Engineer: The target is a bacterial mRNA interferase, and the site is a helical surface where oily side chains sit among acidic and basic ones. How does an antibody Fv cover the oily parts while accommodating the charges beside them?

The target sequence: MGPHHLGGLEVSYPKRGEIYWINLDPTIGSEIKKVRPCIIISPDAANQSGPLVIVAPITKVEGKKVFFHEIHLPKGTANFPHDSKIKVFQLRCIDKKRIQGKKIGTLPEDLLEFLNEKIRIVTGLY

The starting heavy and light chains: VH: QVQLQESGPGLVKPSETLSLTCTVSGGSNPFRGKYWGWIRQPPGKGLEWIGSIYSGRITNYNPSLKSRVTISVDTSKNQFSLKMNSMTAADTAVYYCARWSLAEVARGRRRISRYVDYWGQGTLVTVSS VL: QSALTQPPSVSGAPGQRVAISCTGSSAKFVTVPVFHWYQQLPRTAPKLLIYGNSQRASGVPDRFSGSQSGTSASLVITGLQPEDEADYFCQSYDPFGEVSVFGTGTKVTVL

Here is the predicted structure of the unmutated complex.
Amino acid sequence: MGPHHLGGLEVSYPKRGEIYWINLDPTIGSEIKKVRPCIIISPDAANQSGPLVIVAPITKVEGKKVFFHEIHLPKGTANFPHDSKIKVFQLRCIDKKRIQGKKIGTLPEDLLEFLNEKIRIVTGLY
Amino acid sequence: QVQLQESGPGLVKPSETLSLTCTVSGGSNPFRGKYWGWIRQPPGKGLEWIGSIYSGRITNYNPSLKSRVTISVDTSKNQFSLKMNSMTAADTAVYYCARWSLAEVARGRRRISRYVDYWGQGTLVTVSS
Amino acid sequence: QSALTQPPSVSGAPGQRVAISCTGSSAKFVTVPVFHWYQQLPRTAPKLLIYGNSQRASGVPDRFSGSQSGTSASLVITGLQPEDEADYFCQSYDPFGEVSVFGTGTKVTVL
Repeated sequence: MGPHHLGGLEVSYPKRGEIYWINLDPTIGSEIKKVRPCIIISPDAANQSGPLVIVAPITKVEGKKVFFHEIHLPKGTANFPHDSKIKVFQLRCIDKKRIQGKKIGTLPEDLLEFLNEKIRIVTGLY
Repeated sequence: QVQLQESGPGLVKPSETLSLTCTVSGGSNPFRGKYWGWIRQPPGKGLEWIGSIYSGRITNYNPSLKSRVTISVDTSKNQFSLKMNSMTAADTAVYYCARWSLAEVARGRRRISRYVDYWGQGTLVTVSS
Repeated sequence: QSALTQPPSVSGAPGQRVAISCTGSSAKFVTVPVFHWYQQLPRTAPKLLIYGNSQRASGVPDRFSGSQSGTSASLVITGLQPEDEADYFCQSYDPFGEVSVFGTGTKVTVL
């Protein structure tokens, strides 16, 4: 049910590959906390129809270590001003109410394909 | 349809930096969505993966070589390159540029792998005083 | 980088069958590996022979076949021909390390 569903009744929703500021608090232990940029990885049909989305948080690269369950986003990718990384192991289902503000970027299609492979690896589906 | 050609010096002095270039022909925007990289073969020996770059953005290197290897892409020239610092006689080898493609095997759980579908002709690099 | 183990050499007369084994030890992060095979004729670059365990590359005769069982693979050449005299390498891919791992290589000699 995309944007062409009903003319003037169309409702915007987060789409797969889009990046938003998302409040991840509260958390426990090593879970990534605070308001972070997060990429939407759940399918558009689910993102449109319900209150929940699945996301992966993005953090700055501090130092030069990027582990196998992370994806390096070079400076400038999806409008990020710093080298960043997607924390693919920290997948999280969140309510859309946690989303703060407008879309801040979209992951390029080639990196989204790379992310698809990483998701398979971290969820054991390879 | 895709062709790969290595270029660069055949002789490098010990401790110097090797610089090789691979020119890609036979396609438009060849780097998008693909793994490209370098493999070497010492004379009379087997194949050793050096590293790769995905979509001109994401690099991966052989852990034993990582500290002295850099792979980069020049999309305007349809080229990618290898720089390897601190060369020694042990680095004497034929150097191949290569492209990897995805293989999927659906038998029970879906399995993903990558294989080299195109090889360059190779260029001998000798490290000698 | 770990290597995949292959016999150093195998030989056969024309028309015979030879088999080349490839044994992996990369089980730390990969449950069931997928294997690929390359042929390297003398003084030439390797070229793709078999991918995805058993799929022949374009132009490869059906006398070449590949199979996988557990952490091992086999390349079989039936009806051996003089032009099959070459080095053969297996290869796998470790998705956790995102590394390509090559076999030690097997020289096929046609008697």

Analyst: We can follow that edit by edit, numbering residues sequentially along each chain. Nothing here is measured in a lab: structures and outcomes alike are computed predictions.

At the start, heavy Tyr35, Tyr54 and Ile58 gather around target Phe114, while light Phe96 lies against target Phe68, Ile121 and Tyr126. Salt bridges join heavy Arg57 to target Asp110, heavy Arg114 to target Glu117, and light Glu98 to target Lys118.

Engineer: The first round puts proline in place of heavy Tyr35. How does that change binding?

Analyst: It erodes predicted binding. The tyrosine rests against target Phe114, and with proline the model finds no reliable placement for the antibody. Proline removes the aromatic ring and constrains the backbone, and either could matter. We keep the starting design.

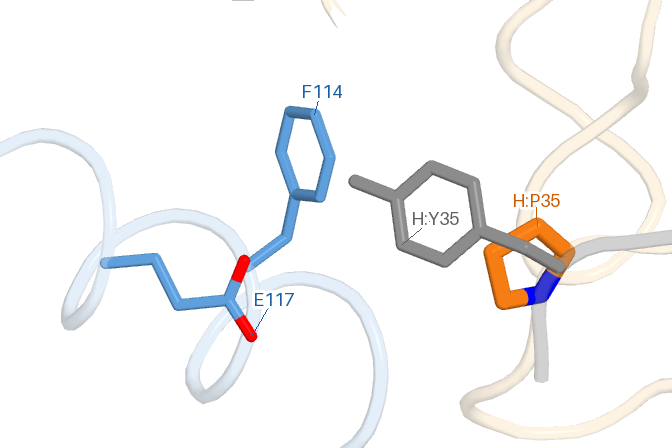
Proline in place of heavy Tyr35 near target Phe114 and Glu117, with the old side chain gray, the new one orange and target residues blue. Only one of the repeated predictions is pictured each time, with dashes for its possible hydrogen bonds; a bond that most other predictions lack is treated as absent in the text.

Engineer: How does serine in place of heavy Arg32, with leucine in place of heavy Tyr35, stack up against the best design so far?

Analyst: Behind it in predicted binding, so both are dropped. The arginine leans on target Asp110 and the tyrosine on Phe114, but the variant's position is too uncertain to read new contacts. Shorter side chains may fail to reach those partners, though I can't separate the edits.

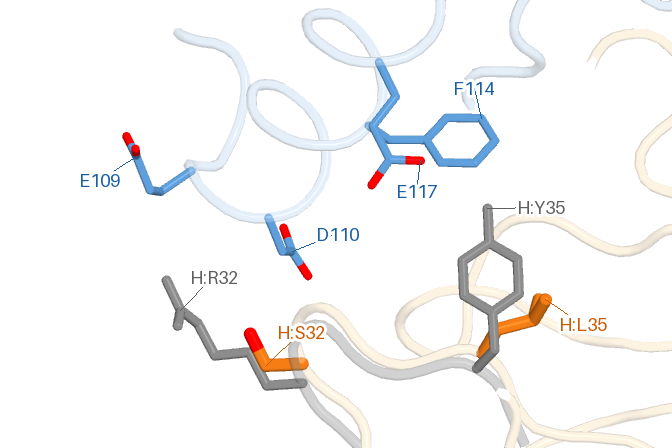
Serine in place of heavy Arg32 and leucine in place of heavy Tyr35, with target Glu109, Asp110, Phe114 and Glu117.

Engineer: Does asparagine in place of heavy Tyr35, with valine in place of heavy Ile58, compromise binding?

Analyst: Yes, the prediction is weaker, and neither stays. Both original residues touch target Phe114, and the isoleucine also meets Leu111. No dependable arrangement emerges afterward. A small polar amide and a shorter aliphatic side chain would plausibly cover that oily patch less well.

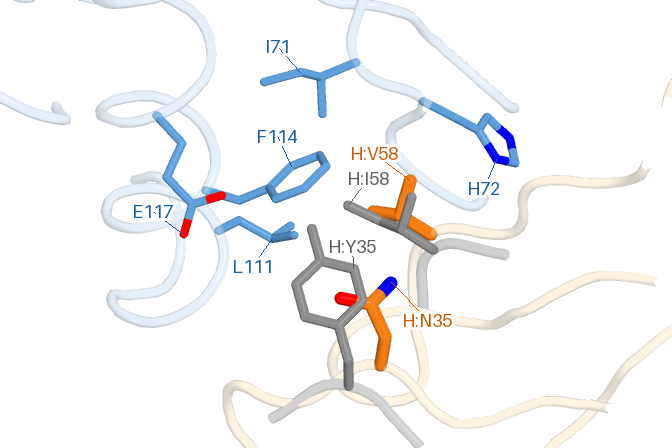
Asparagine in place of heavy Tyr35 and valine in place of heavy Ile58, with target Ile71, His72, Leu111, Phe114 and Glu117.

Engineer: What does valine in place of heavy Ile58 do alone?

Analyst: It lowers predicted binding, again leaving the complex poorly defined. Valine keeps the branching but is one carbon shorter, so the isoleucine's reach toward target Leu111 and Phe114 seems to matter. Isoleucine stays.

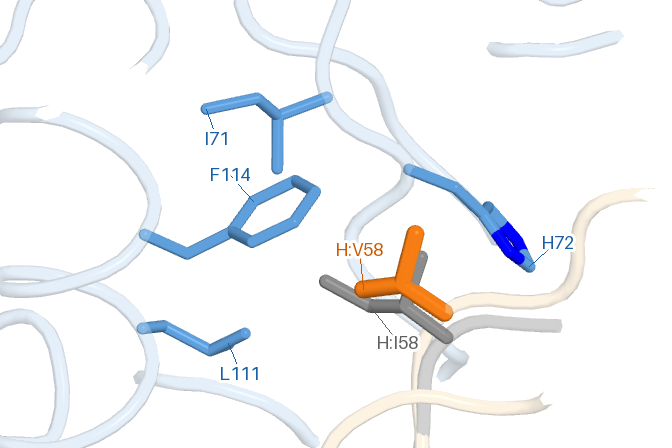
Valine in place of heavy Ile58, with target Ile71, His72, Leu111 and Phe114.

Engineer: Where does proline in place of heavy Tyr54, with lysine in place of heavy Arg110, stand?

Analyst: Far behind in predicted binding, so we discard the pair. The tyrosine hydrogen-bonds to the backbone of target Asp110 and contacts Phe114, while the arginine lies against the similarly charged target Arg120. The variant has no trustworthy docking. Proline gives up both ring and hydroxyl, and lysine keeps the positive charge, but their separate effects are unknown.

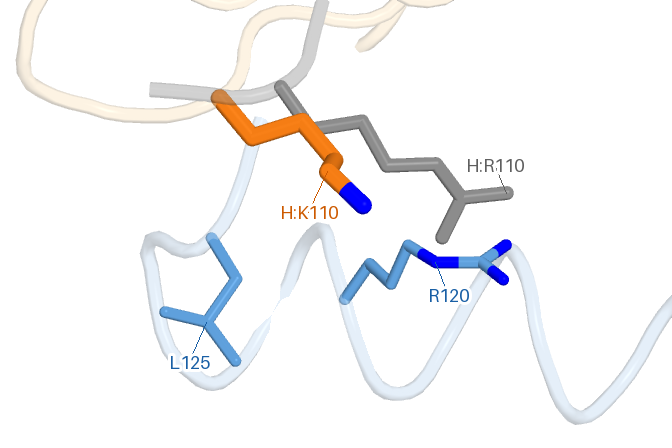
Lysine in place of heavy Arg110, with target Arg120 and Leu125.

Engineer: Does serine in place of heavy Arg111 cost any binding?

Analyst: No, it roughly matches the best design so far in the prediction. Either residue only grazes target Tyr126, which suggests this position contributes little. The edit isn't carried forward.

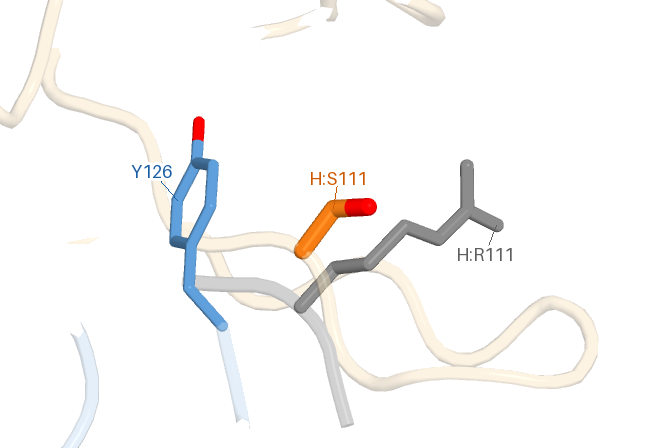
Serine in place of heavy Arg111, with target Tyr126.

Engineer: How does binding respond to phenylalanine in place of heavy Trp36 and valine in place of heavy Arg109?

Analyst: It is predicted to rise, and this becomes the best design so far. Heavy position 36 has no lasting target contact either way. The arginine's hydrogen bond to the backbone of target Gly124 gives way to valine brushing Gly124, Leu125 and Tyr126.

Elsewhere, heavy Glu104 gains a salt bridge with target Arg120, and heavy Arg110 stops pressing against that arginine, although light Glu98 comes near the similarly charged target Glu117. The heavy CDR3 loop may settle into a better charge pairing, but neither edit alone can take the credit.

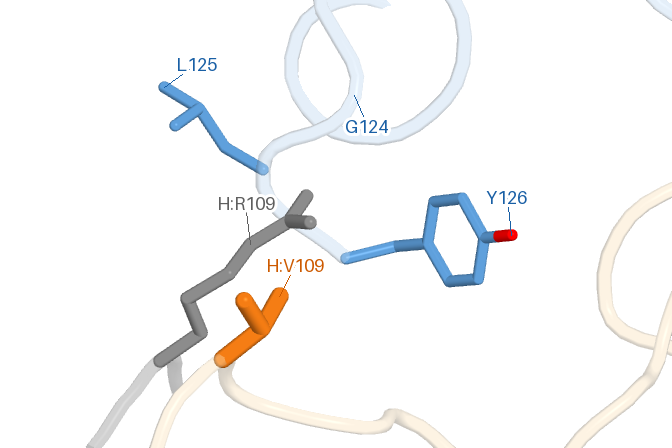
Valine in place of heavy Arg109, with target Gly124, Leu125 and Tyr126.

Engineer: How does tryptophan in place of light Phe96 compare with that design?

Analyst: It falls behind in predicted binding. Phenylalanine contacts target Phe68, Ile121 and Tyr126, and tryptophan keeps the first two but loses Tyr126. Light Phe29 gains a backbone hydrogen bond to target Tyr126, and light Pro95 meets Ile121, apparently without compensating. The larger ring probably fits less well, so phenylalanine stays.

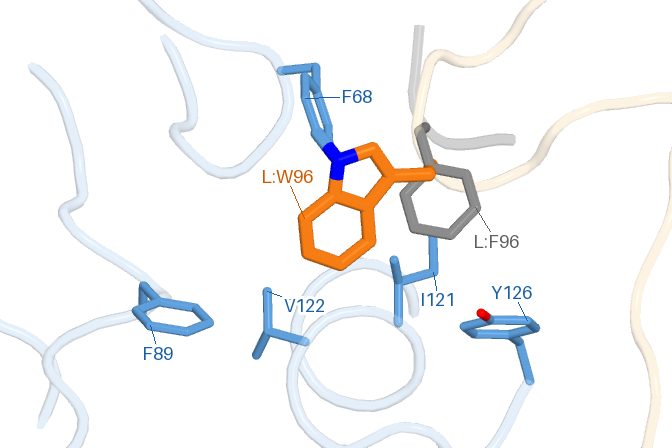
Tryptophan in place of light Phe96, with target Phe68, Phe89, Ile121, Val122 and Tyr126.

Engineer: Does serine in place of heavy Leu102 compromise binding?

Analyst: No, it's a predicted improvement, and we carry it forward. Neither residue touches the target consistently, so the contacts don't explain the gain. An effect on the shape of heavy CDR3 is only a guess.

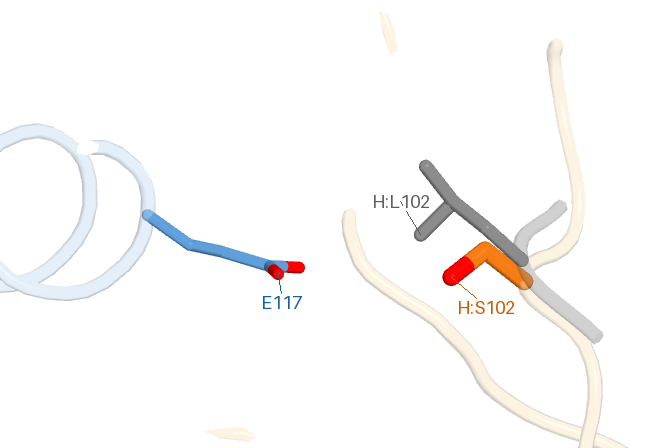
Serine in place of heavy Leu102, with target Glu117.

Engineer: What happens with isoleucine in place of heavy Arg114 and serine in place of light Glu98?

Analyst: Predicted binding drops sharply, and both are rejected. The arginine forms a salt bridge with target Glu117, while the glutamate pairs with Lys118 and lies against Phe114. Neutral replacements can't form those bridges, and the model no longer places the antibody with any certainty. Charge pairing probably matters here, though this round can't say which bridge matters more.

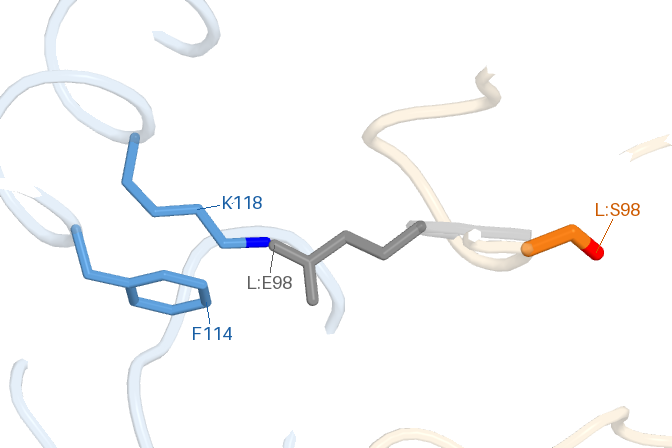
Serine in place of light Glu98, with target Phe114 and Lys118.

Engineer: How does tryptophan in place of heavy Tyr54, with tyrosine in place of light Pro95, stack up?

Analyst: Far behind in the prediction, so neither is kept. Tryptophan still meets target Phe114 but loses the tyrosine's contact and backbone hydrogen bond with Asp110. The new light tyrosine retains proline's contact with target Ile121 and adds a hydrogen bond to Glu117.

Heavy Arg32 gains a salt bridge with target Glu113, and heavy Arg57 settles against Asp110. However, heavy Tyr35 leaves target Phe114, and heavy Ile112, which by now sits in the interface, leaves Glu117 and Arg120. Together the bulkier residues may displace packing that the new contacts can't replace.

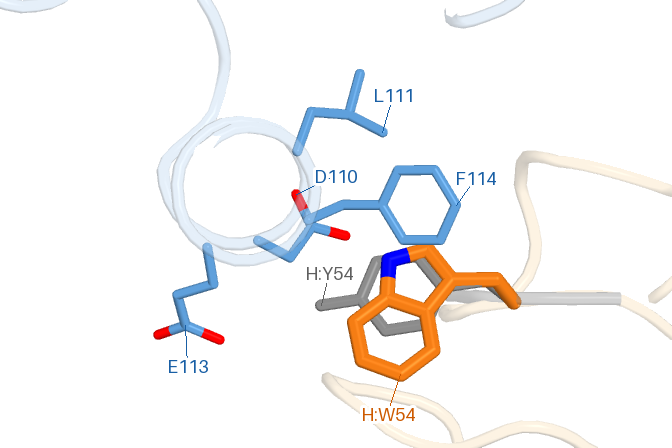
Tryptophan in place of heavy Tyr54, with target Asp110, Leu111, Glu113 and Phe114.

Engineer: Does valine in place of heavy Ile112 hurt binding?

Analyst: Yes, it is predicted to. Isoleucine nestles against target Glu117, Arg120, Ile121 and Tyr126, whereas valine only skims Glu117. Even charged residues offer carbon stems to lean on, and valine's shape seems to fill this spot poorly. We keep isoleucine.

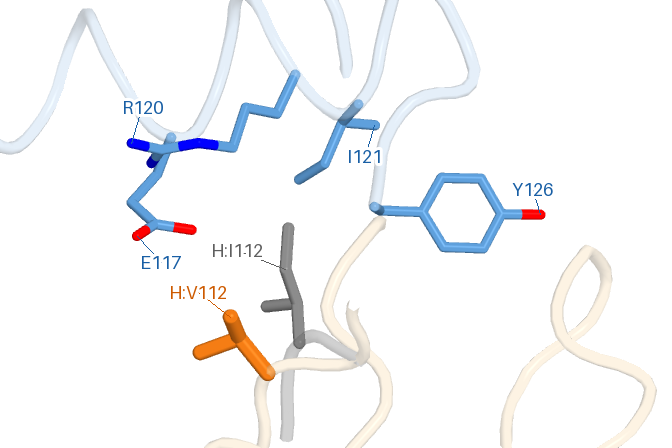
Valine in place of heavy Ile112, with target Glu117, Arg120, Ile121 and Tyr126.

Engineer: What is the effect of phenylalanine in place of heavy Tyr35 and leucine in place of heavy Ile112?

Analyst: They weaken predicted binding and are set aside. Phenylalanine preserves the contact with target Phe114, but leucine holds only Glu117, losing Arg120, Ile121 and Tyr126. Heavy Arg114 loses its bridge to target Glu117, and heavy Glu104 approaches that same acid, while light Pro95 gains contact with Tyr126. Leucine matches isoleucine in size but branches differently, so shape may be the issue, although the missing tyrosine hydroxyl could also contribute.

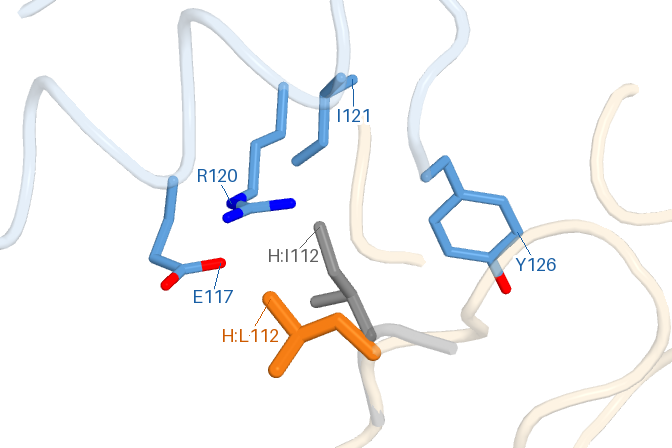
Leucine in place of heavy Ile112, with target Glu117, Arg120, Ile121 and Tyr126.

Engineer: How does leucine in place of heavy Arg57 compare with the best design so far?

Analyst: It comes out ahead in predicted binding, and we keep it. Arginine bridges to target Asp110 and contacts Pro108 and Leu111, whereas leucine lies against Pro74 and Leu111. Heavy Ser55 also sits less closely against target Asp110, and light Glu98 leaves Phe114. A nonpolar side chain seems to suit this oily edge well enough to outweigh the lost salt bridge.

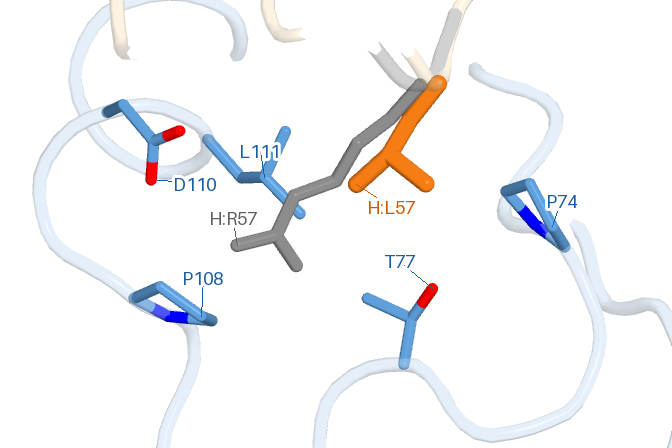
Leucine in place of heavy Arg57, with target Pro74, Thr77, Pro108, Asp110 and Leu111.

Engineer: Which design is best overall?

Analyst: The one with phenylalanine in place of Trp36, leucine in place of Arg57, serine in place of Leu102 and valine in place of Arg109, all in the heavy chain. Its predicted binding is far better than the start's, though the modelled interface is only moderately certain.

Its sequences: VH: QVQLQESGPGLVKPSETLSLTCTVSGGSNPFRGKYFGWIRQPPGKGLEWIGSIYSGLITNYNPSLKSRVTISVDTSKNQFSLKMNSMTAADTAVYYCARWSSAEVARGVRRISRYVDYWGQGTLVTVSS VL: QSALTQPPSVSGAPGQRVAISCTGSSAKFVTVPVFHWYQQLPRTAPKLLIYGNSQRASGVPDRFSGSQSGTSASLVITGLQPEDEADYFCQSYDPFGEVSVFGTGTKVTVL

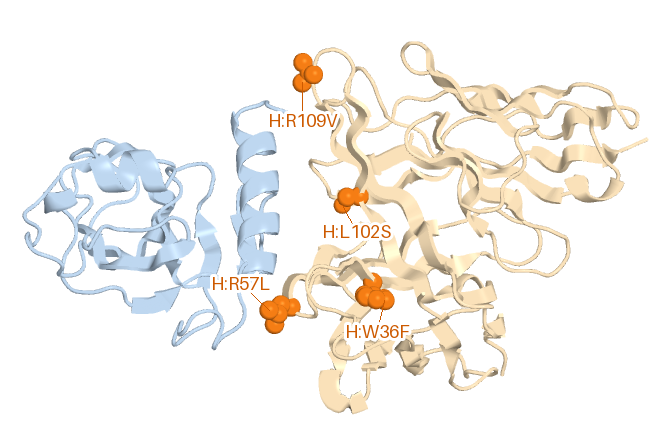
The whole final complex, with the target pale blue, the binder pale orange and side chains that differ from the start as orange spheres.

Engineer: So what does this target want from a binder?

Analyst: The predictions favor closely fitted nonpolar contacts bordered by matched charges. Around target Leu111 and Phe114, that means heavy Tyr35, Tyr54, Leu57 and Ile58, with heavy Tyr54 and Ser55 hydrogen-bonding to target Asp110. Around target Ile121 and Tyr126, they favor light Phe96, with heavy Ile112 alongside. The favored charge pairs are heavy Glu104 with target Arg120, heavy Arg114 with target Glu117, and light Glu98 with target Lys118, though none is tested alone.

They argue against shortening heavy Ile58 or Ile112, enlarging light Phe96, putting proline at heavy position 35, or neutralizing heavy Arg114 and light Glu98 together. Both variants that replace heavy Tyr54 also fare much worse, though each carries another edit. Where a charged side chain borders an oily patch, as at heavy position 57, the predictions can prefer a nonpolar one.